Side-chain changes in a minibinder against a Seizure 6-like protein 2 CUB domain

Target, a CUB domain of mouse Seizure 6-like protein 2: CGGELSEPAGVVLSPDWPQSYSPGQDCVWGLHVQEEKRILLQVEILNVREGDMLTLFDGDGPSARVLAQLRGPQPRRRLLSSGPDLTLQFQAPPGPPNPGLGQGFVLHFKEV

Starting binder, 79 residues: LSPEERRRYMMELRMMIVMSLMMFMRELRMIRETGREIRGEEGSEEERREDRRVLRSFTRAFMRNFRRNFRREVRRLMQ

Backbone model:
Amino acid sequence: CGGELSEPAGVVLSPDWPQSYSPGQDCVWGLHVQEEKRILLQVEILNVREGDMLTLFDGDGPSARVLAQLRGPQPRRRLLSSGPDLTLQFQAPPGPPNPGLGQGFVLHFKEV
Amino acid sequence: LSPEERRRYMMELRMMIVMSLMMFMRELRMIRETGREIRGEEGSEEERREDRRVLRSFTRAFMRNFRRNFRREVRRLMQ
């Protein structure tokens, strides 16, 4: 899971989507658009189990400042990066799954 | 495997395939409807090109997941 995406628009899916994701996930995506542009991230579906988390870092790599930490079910919403890079990290601890269906997420992104 | 176990496994595999395709088709419809609502009837060519990129990206990601899920499920059922 994870990877680098250098397209002006695209989609990121949780592991195994549309099946529920397994425990023990640590997936990192790097999103990169043109240098003078920013990234609009649209949360279409996000419903992760209690204790699991999708973290958005505003920049290239997980050492950048945290833009948001998304837990549990989230409504459809939009988030905007400050520059051309955005890093996504999905973490689900190993062991028995926490309560929740673990539907996962569908995220769209595009340069703006 | 007994004949009963084989039938159950094949039904489980069929259900996984059908559910995956239903979810894929639903999300494709949502992507298409969202683009139409934002643009109206005459979106710019750049906007249409962007929509096609999103759809292609979604399809590629889905197919990667589907192939992995299918192989894993077949392996599980054959044990």

The binder's two helices lay across target strands bearing Val11, Leu13, Glu44, His108 and Lys110, and reached the target loops around Pro8 and from Ser14 to Gln19. All structures and effects on binding here were computed, so they are plausible estimates rather than measurements. Each trial was compared with the parent sequence, meaning the best design up to that point.

In trial 1, F24I and R68K, placed in the parent sequence, shifted predicted binding unfavorably. On helix 1, the smaller isoleucine lost the phenylalanine's light contact with target Trp17, while on helix 2 lysine grazed target Asp16 as arginine had. Binder Met23 also moved from target Pro18 to Ile45, so disturbed packing may have been the cost.

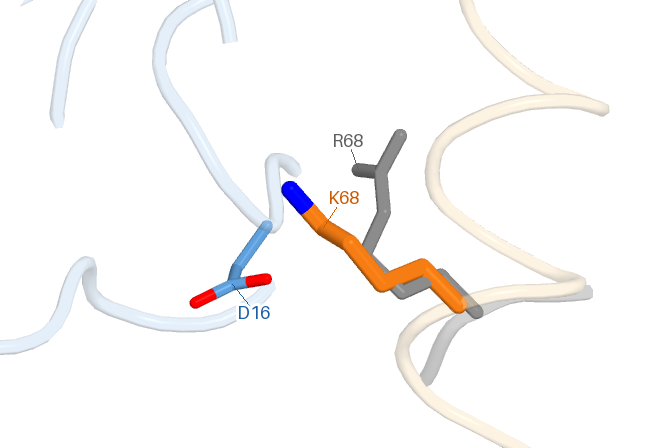
R68K near target Asp16, with the old side chain gray, the new one orange and target residues blue. Only one of the repeated predictions is pictured each time, with dashes for its possible hydrogen bonds; only those that persist from model to model count as bonds in the text.

In trial 2, N65Y with N69K was very harmful to modelled binding. Both helix 2 asparagines had hydrogen-bonded to the target backbone, Asn65 at Ser14 and Trp17, and Asn69 at Asp16. The variant could not be placed reliably, perhaps because neither larger side chain could reproduce the bonds of a short amide.

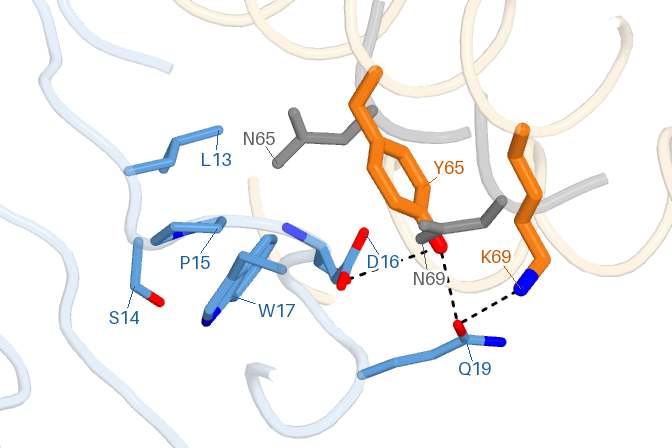
N65Y and N69K with target Ser14, Asp16, Trp17 and Gln19.

In trial 3, the A61N variant showed essentially unchanged predicted binding. Asparagine kept the alanine's contact with target Leu13 and added a hydrogen bond to the target backbone at Val11. Losing a salt bridge to target Lys110 and a hydrogen bond to target Ser14 may have offset that gain. The change was not kept.

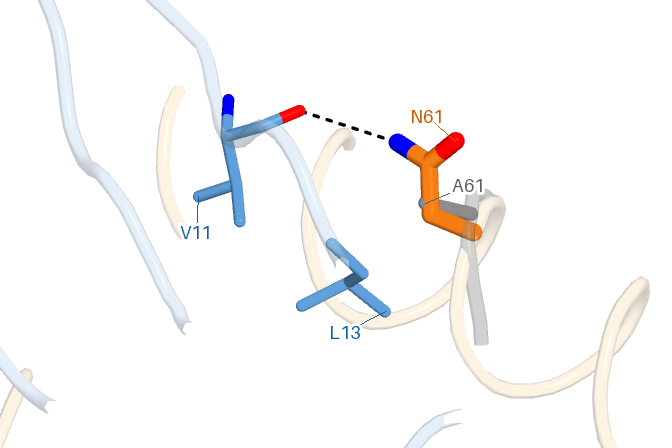
A61N beside target Val11 and Leu13.

With E50H and F58W introduced in trial 4, the computed affinity fell sharply. Binder Glu50 had paired with target Lys110, and binder Phe58 had nestled against target Val11, Leu13 and Trp17. No dependable complex emerged, leaving the lost charge and the bulkier ring as possible causes.

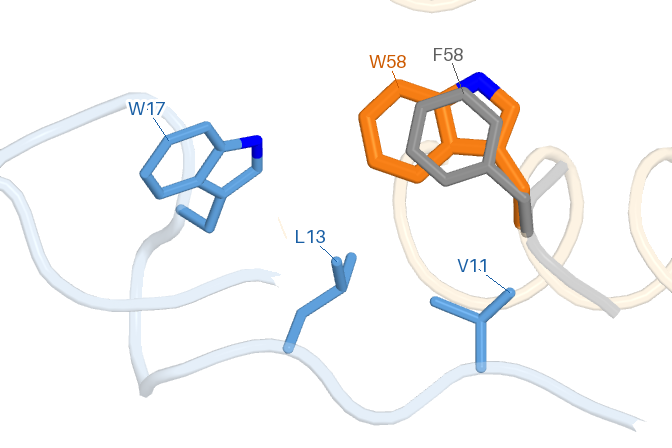
F58W with target Val11, Leu13 and Trp17.

In trial 5, F58L with N69R probably impaired binding, according to the prediction. Leucine retained target Val11 and Leu13 but did not reach Trp17. Arginine gave up the backbone hydrogen bond to target Asp16 and only brushed Gln19. Either loss could have mattered.

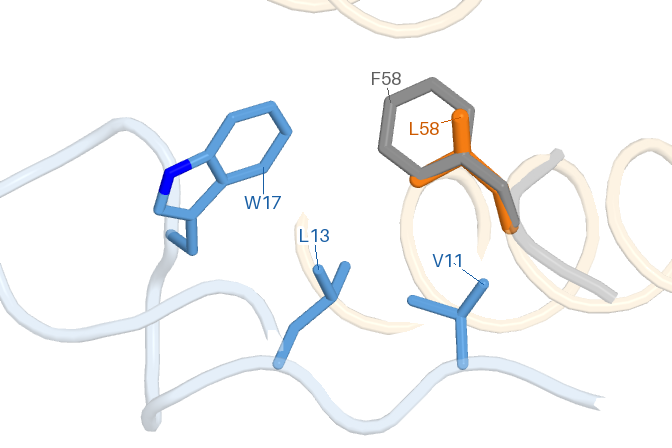
F58L with target Val11, Leu13 and Trp17.

In trial 6, the modelled T34V variant looked like neither a better nor a worse binder than the parent sequence and was set aside. Threonine and the similarly shaped valine both just skimmed target Arg76 from helix 1, so there was apparently little to disturb.

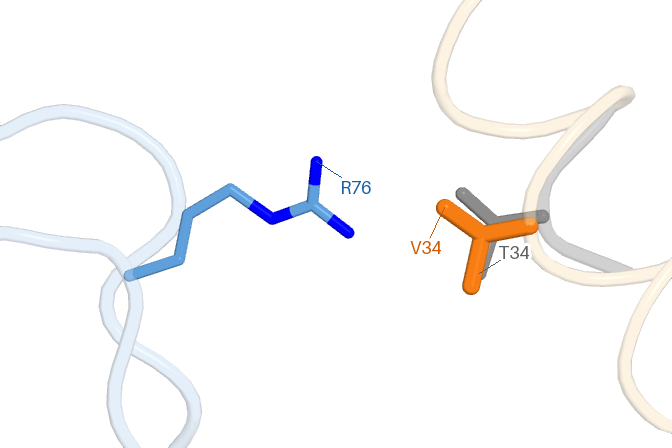
T34V near target Arg76.

In trial 7, R53W and L55V, placed in the parent sequence, shifted predicted binding favorably. On helix 2, arginine had rested on target Pro8 alone, whereas tryptophan spread over Glu7, Pro8 and Ala9, and neighboring binder Val54 also met Ala9. A flat aromatic ring suits a proline surface, and position 55 made no lasting contact in either form, so tryptophan seemed the likelier contributor, though it was not tested alone. Both changes were carried forward.

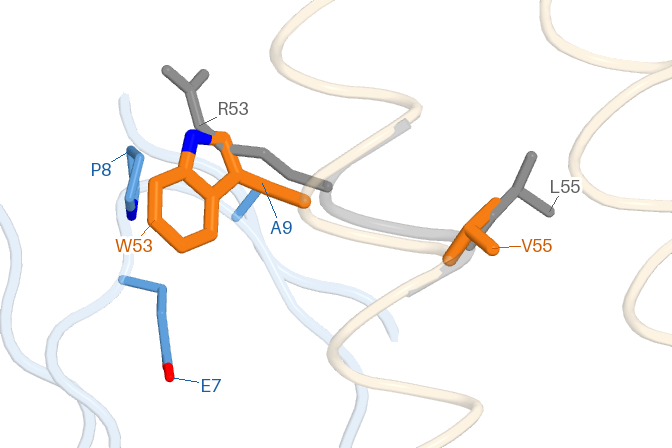
R53W and L55V, shown with target Glu7, Pro8 and Ala9.

In trial 8, M16Y with R72N was harmful to expected binding. Tyrosine on helix 1 leaned on target Gln19 as methionine had, but the short, neutral asparagine on helix 2 lost the arginine's salt bridge to target Asp16. That missing charge pair was the more evident explanation.

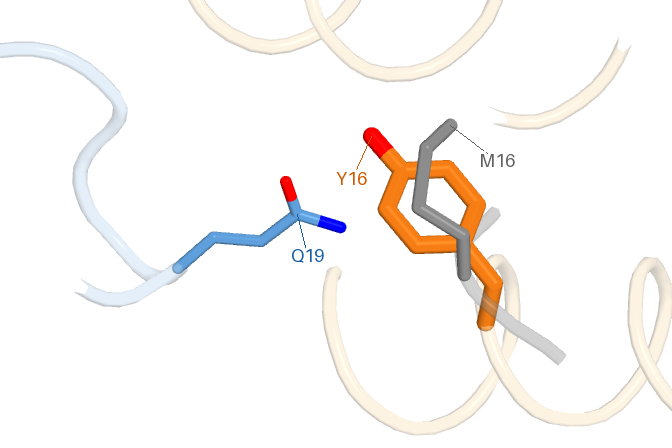
M16Y beside target Gln19.

In trial 9, the variant carrying W53R and N65L showed greatly reduced predicted binding. It removed the ring covering target Glu7 to Ala9, along with the amide bonded to the target backbone at Ser14 and Trp17. A leucine side chain cannot form hydrogen bonds, but the modelled placement was too uncertain to reveal the new contacts.

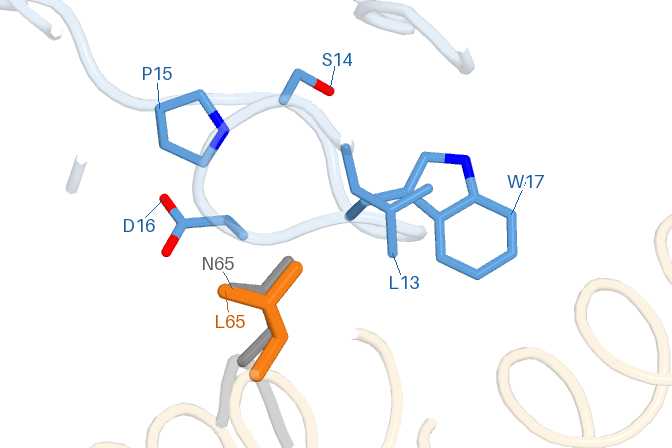
N65L with target residues Leu13 to Trp17.

With S57D and N69H introduced in trial 10, the modelled affinity dropped steeply. Binder Ser57 had hydrogen-bonded to the target backbone at Val11; aspartate lost that bond and brought a negative charge near target Glu7. Histidine still touched target Gln19 but lacked the bond to the Asp16 backbone. Repulsion plausibly compounded the lost bonds.

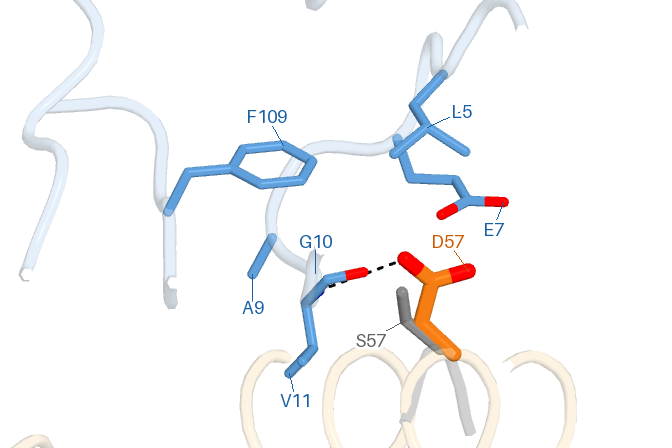
S57D with target Glu7, Gly10 and Val11.

In trial 11, E50L was predicted to improve binding. In this parent sequence the glutamate only grazed target Ala9, Lys110 and Glu111, whereas leucine settled against Pro8, Ala9 and Lys110. Binder Asp51 also gained a salt bridge to target Lys110. The patch seemed to suit a nonpolar side chain with a neighbor supplying the charge, and E50L was kept.

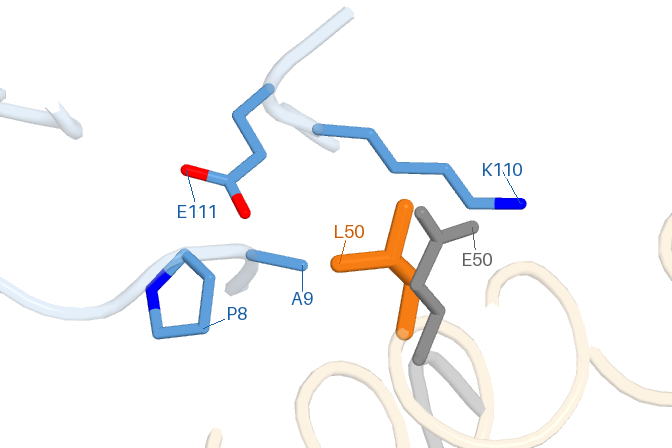
E50L with target Pro8, Ala9, Lys110 and Glu111.

In trial 12, the P3E variant looked no better or worse than the parent sequence in predicted binding. Neither residue, at the start of helix 1, engaged the target consistently, and the proline stayed.

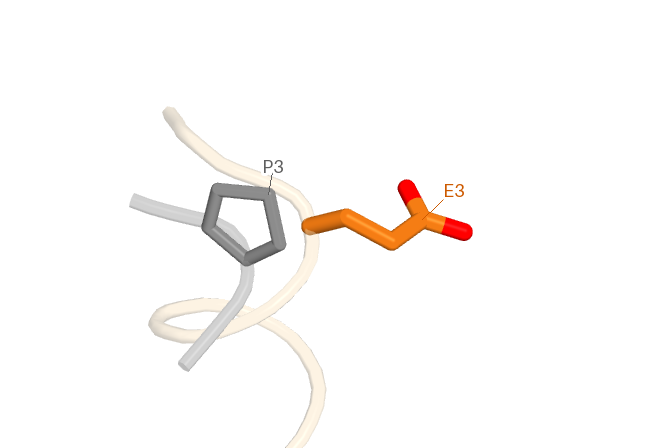
P3E, with no target residue close enough to draw.

In trial 13, M23L and I31Q, placed in the parent sequence, shifted computed binding very unfavorably. Branched leucine lost the methionine's contacts with target Trp17 and Pro18, while glutamine traded the isoleucine's contact with target His108 for hydrogen bonds to Gln42 and Glu44. The binder moved on the target, and its Phe58 also left target Trp17. The new polar bonds apparently could not make up for the lost packing.

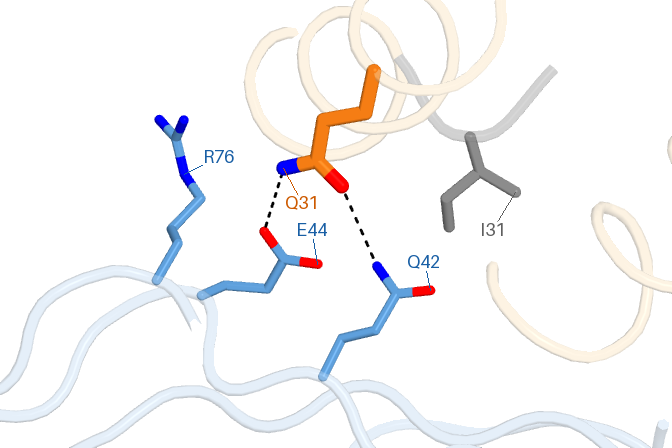
I31Q with target Gln42, Glu44 and Arg76, the old binder overlaid on the new pose.

In trial 14, S20V with L50F was very harmful to predicted binding. Valine, like serine, only brushed target Pro18. Phenylalanine kept target Pro8 and Ala9 but exchanged Lys110 for Glu111, and the salt bridge from binder Asp51 to target Lys110 disappeared. The ring may have fitted poorly, although these differences hardly explained so large a drop.

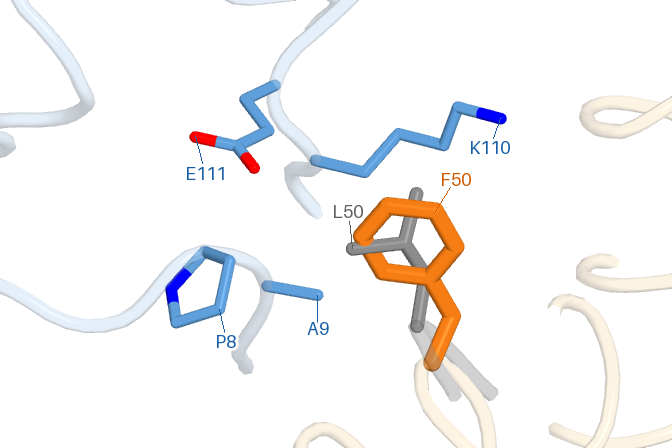
L50F with target Pro8, Ala9, Lys110 and Glu111.

In trial 15, the variant carrying E27T and E73G showed improved modelled binding. Binder Glu27 on helix 1 had touched target Trp17 while holding its charge near target Glu44. Neutral threonine kept Trp17 and added target Ile45 and Val106, and binder Met30 came against target Glu44 and Ile45. Position 73 had no stable contact before or after, so relieved repulsion and closer packing around position 27 were the likelier reasons. Both changes were carried forward.

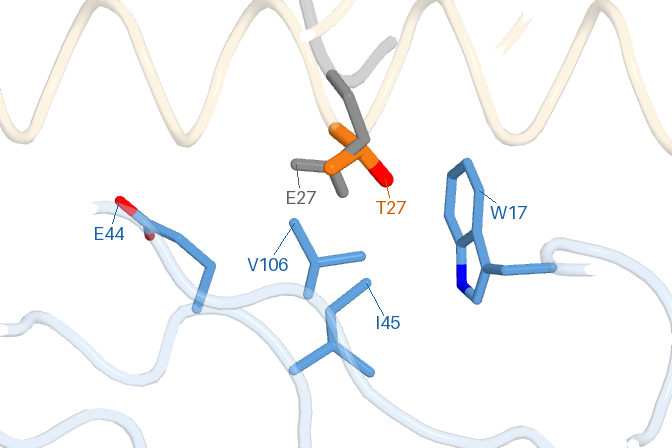
E27T with target Trp17, Glu44, Ile45 and Val106.

With G35N and N65V introduced in trial 16, the expected affinity fell. The new asparagine on helix 1 hydrogen-bonded to target His108, which glycine had scarcely reached. Valine stayed against target Asp16 but lost the bond to the Trp17 backbone, and binder Asn69 lost its backbone bond too. A looser hold on this loop probably outweighed the gain.

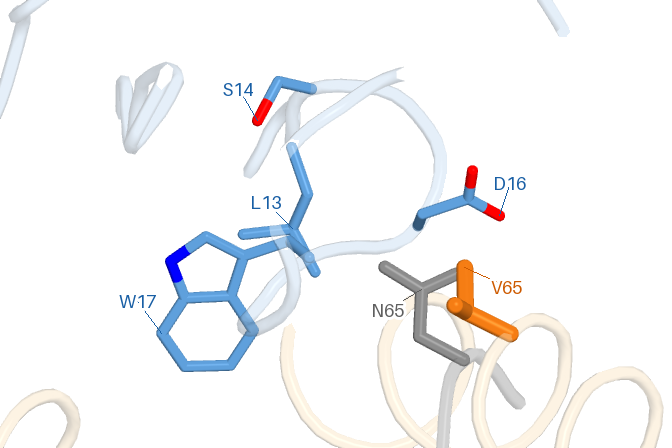
N65V with target Leu13, Ser14, Asp16 and Trp17.

In trial 17, T34S with F58L probably made no real difference to binding as modelled. Binder Thr34 by now hydrogen-bonded to target Glu44 and Arg76; serine preserved those bonds but shed the contacts with target Gln42 and His108. Leucine this time held target Leu13 and Trp17 and lost Val11. This hinted that N69R had been the costlier change in trial 5, though the parent sequences differed. Neither T34S nor F58L was kept.

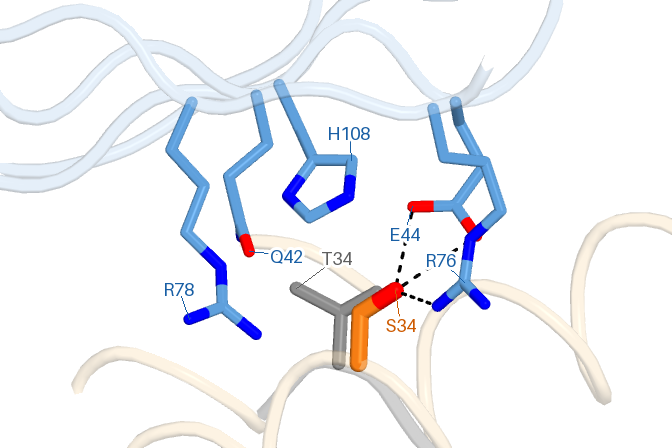
T34S with target Gln42, Glu44, Arg76 and His108.

The best design came from trial 15. It carried E27T, E50L, R53W, L55V and E73G, and its predicted binding was far better than that of the start, with a confidently modelled interface.

Final binder: LSPEERRRYMMELRMMIVMSLMMFMRTLRMIRETGREIRGEEGSEEERRLDRWVVRSFTRAFMRNFRRNFRRGVRRLMQ

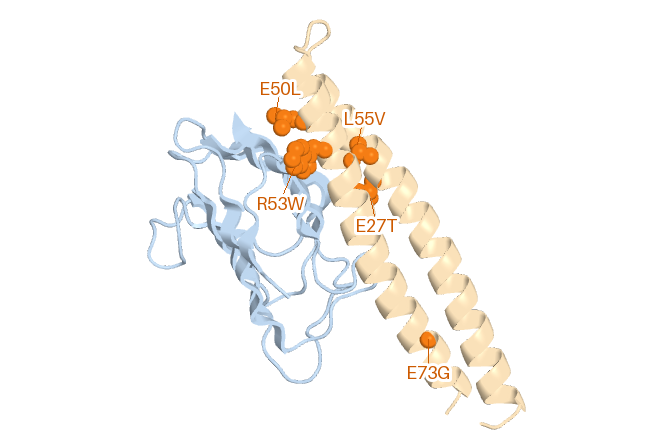
The whole final complex, with the target pale blue, the binder pale orange and side chains that differ from the start as orange spheres.

Overall, the predictions favored a nonpolar center, with binder Met23, Phe58 and Phe62 covering the target patch of Val11, Leu13, Trp17 and Pro18, although leucine was tolerated at position 58 in one pairing. They also favored binder Leu50 and Trp53 against target Pro8, and a small, uncharged threonine at position 27. Of the retained changes, only E50L was tested alone.

Around that center, the predictions favored short polar side chains bonding to the target backbone, namely binder Ser57, Asn65 and Asn69, and salt bridges from binder Arg72 to target Asp16 and from binder Asp51 to target Lys110. On the evidence of paired changes, they disfavored replacing either asparagine, putting acidic residues near target Glu7 or Glu44, introducing bulkier rings at binder positions 50 or 58, and loosening the packing of helix 1 against target Trp17 and Pro18.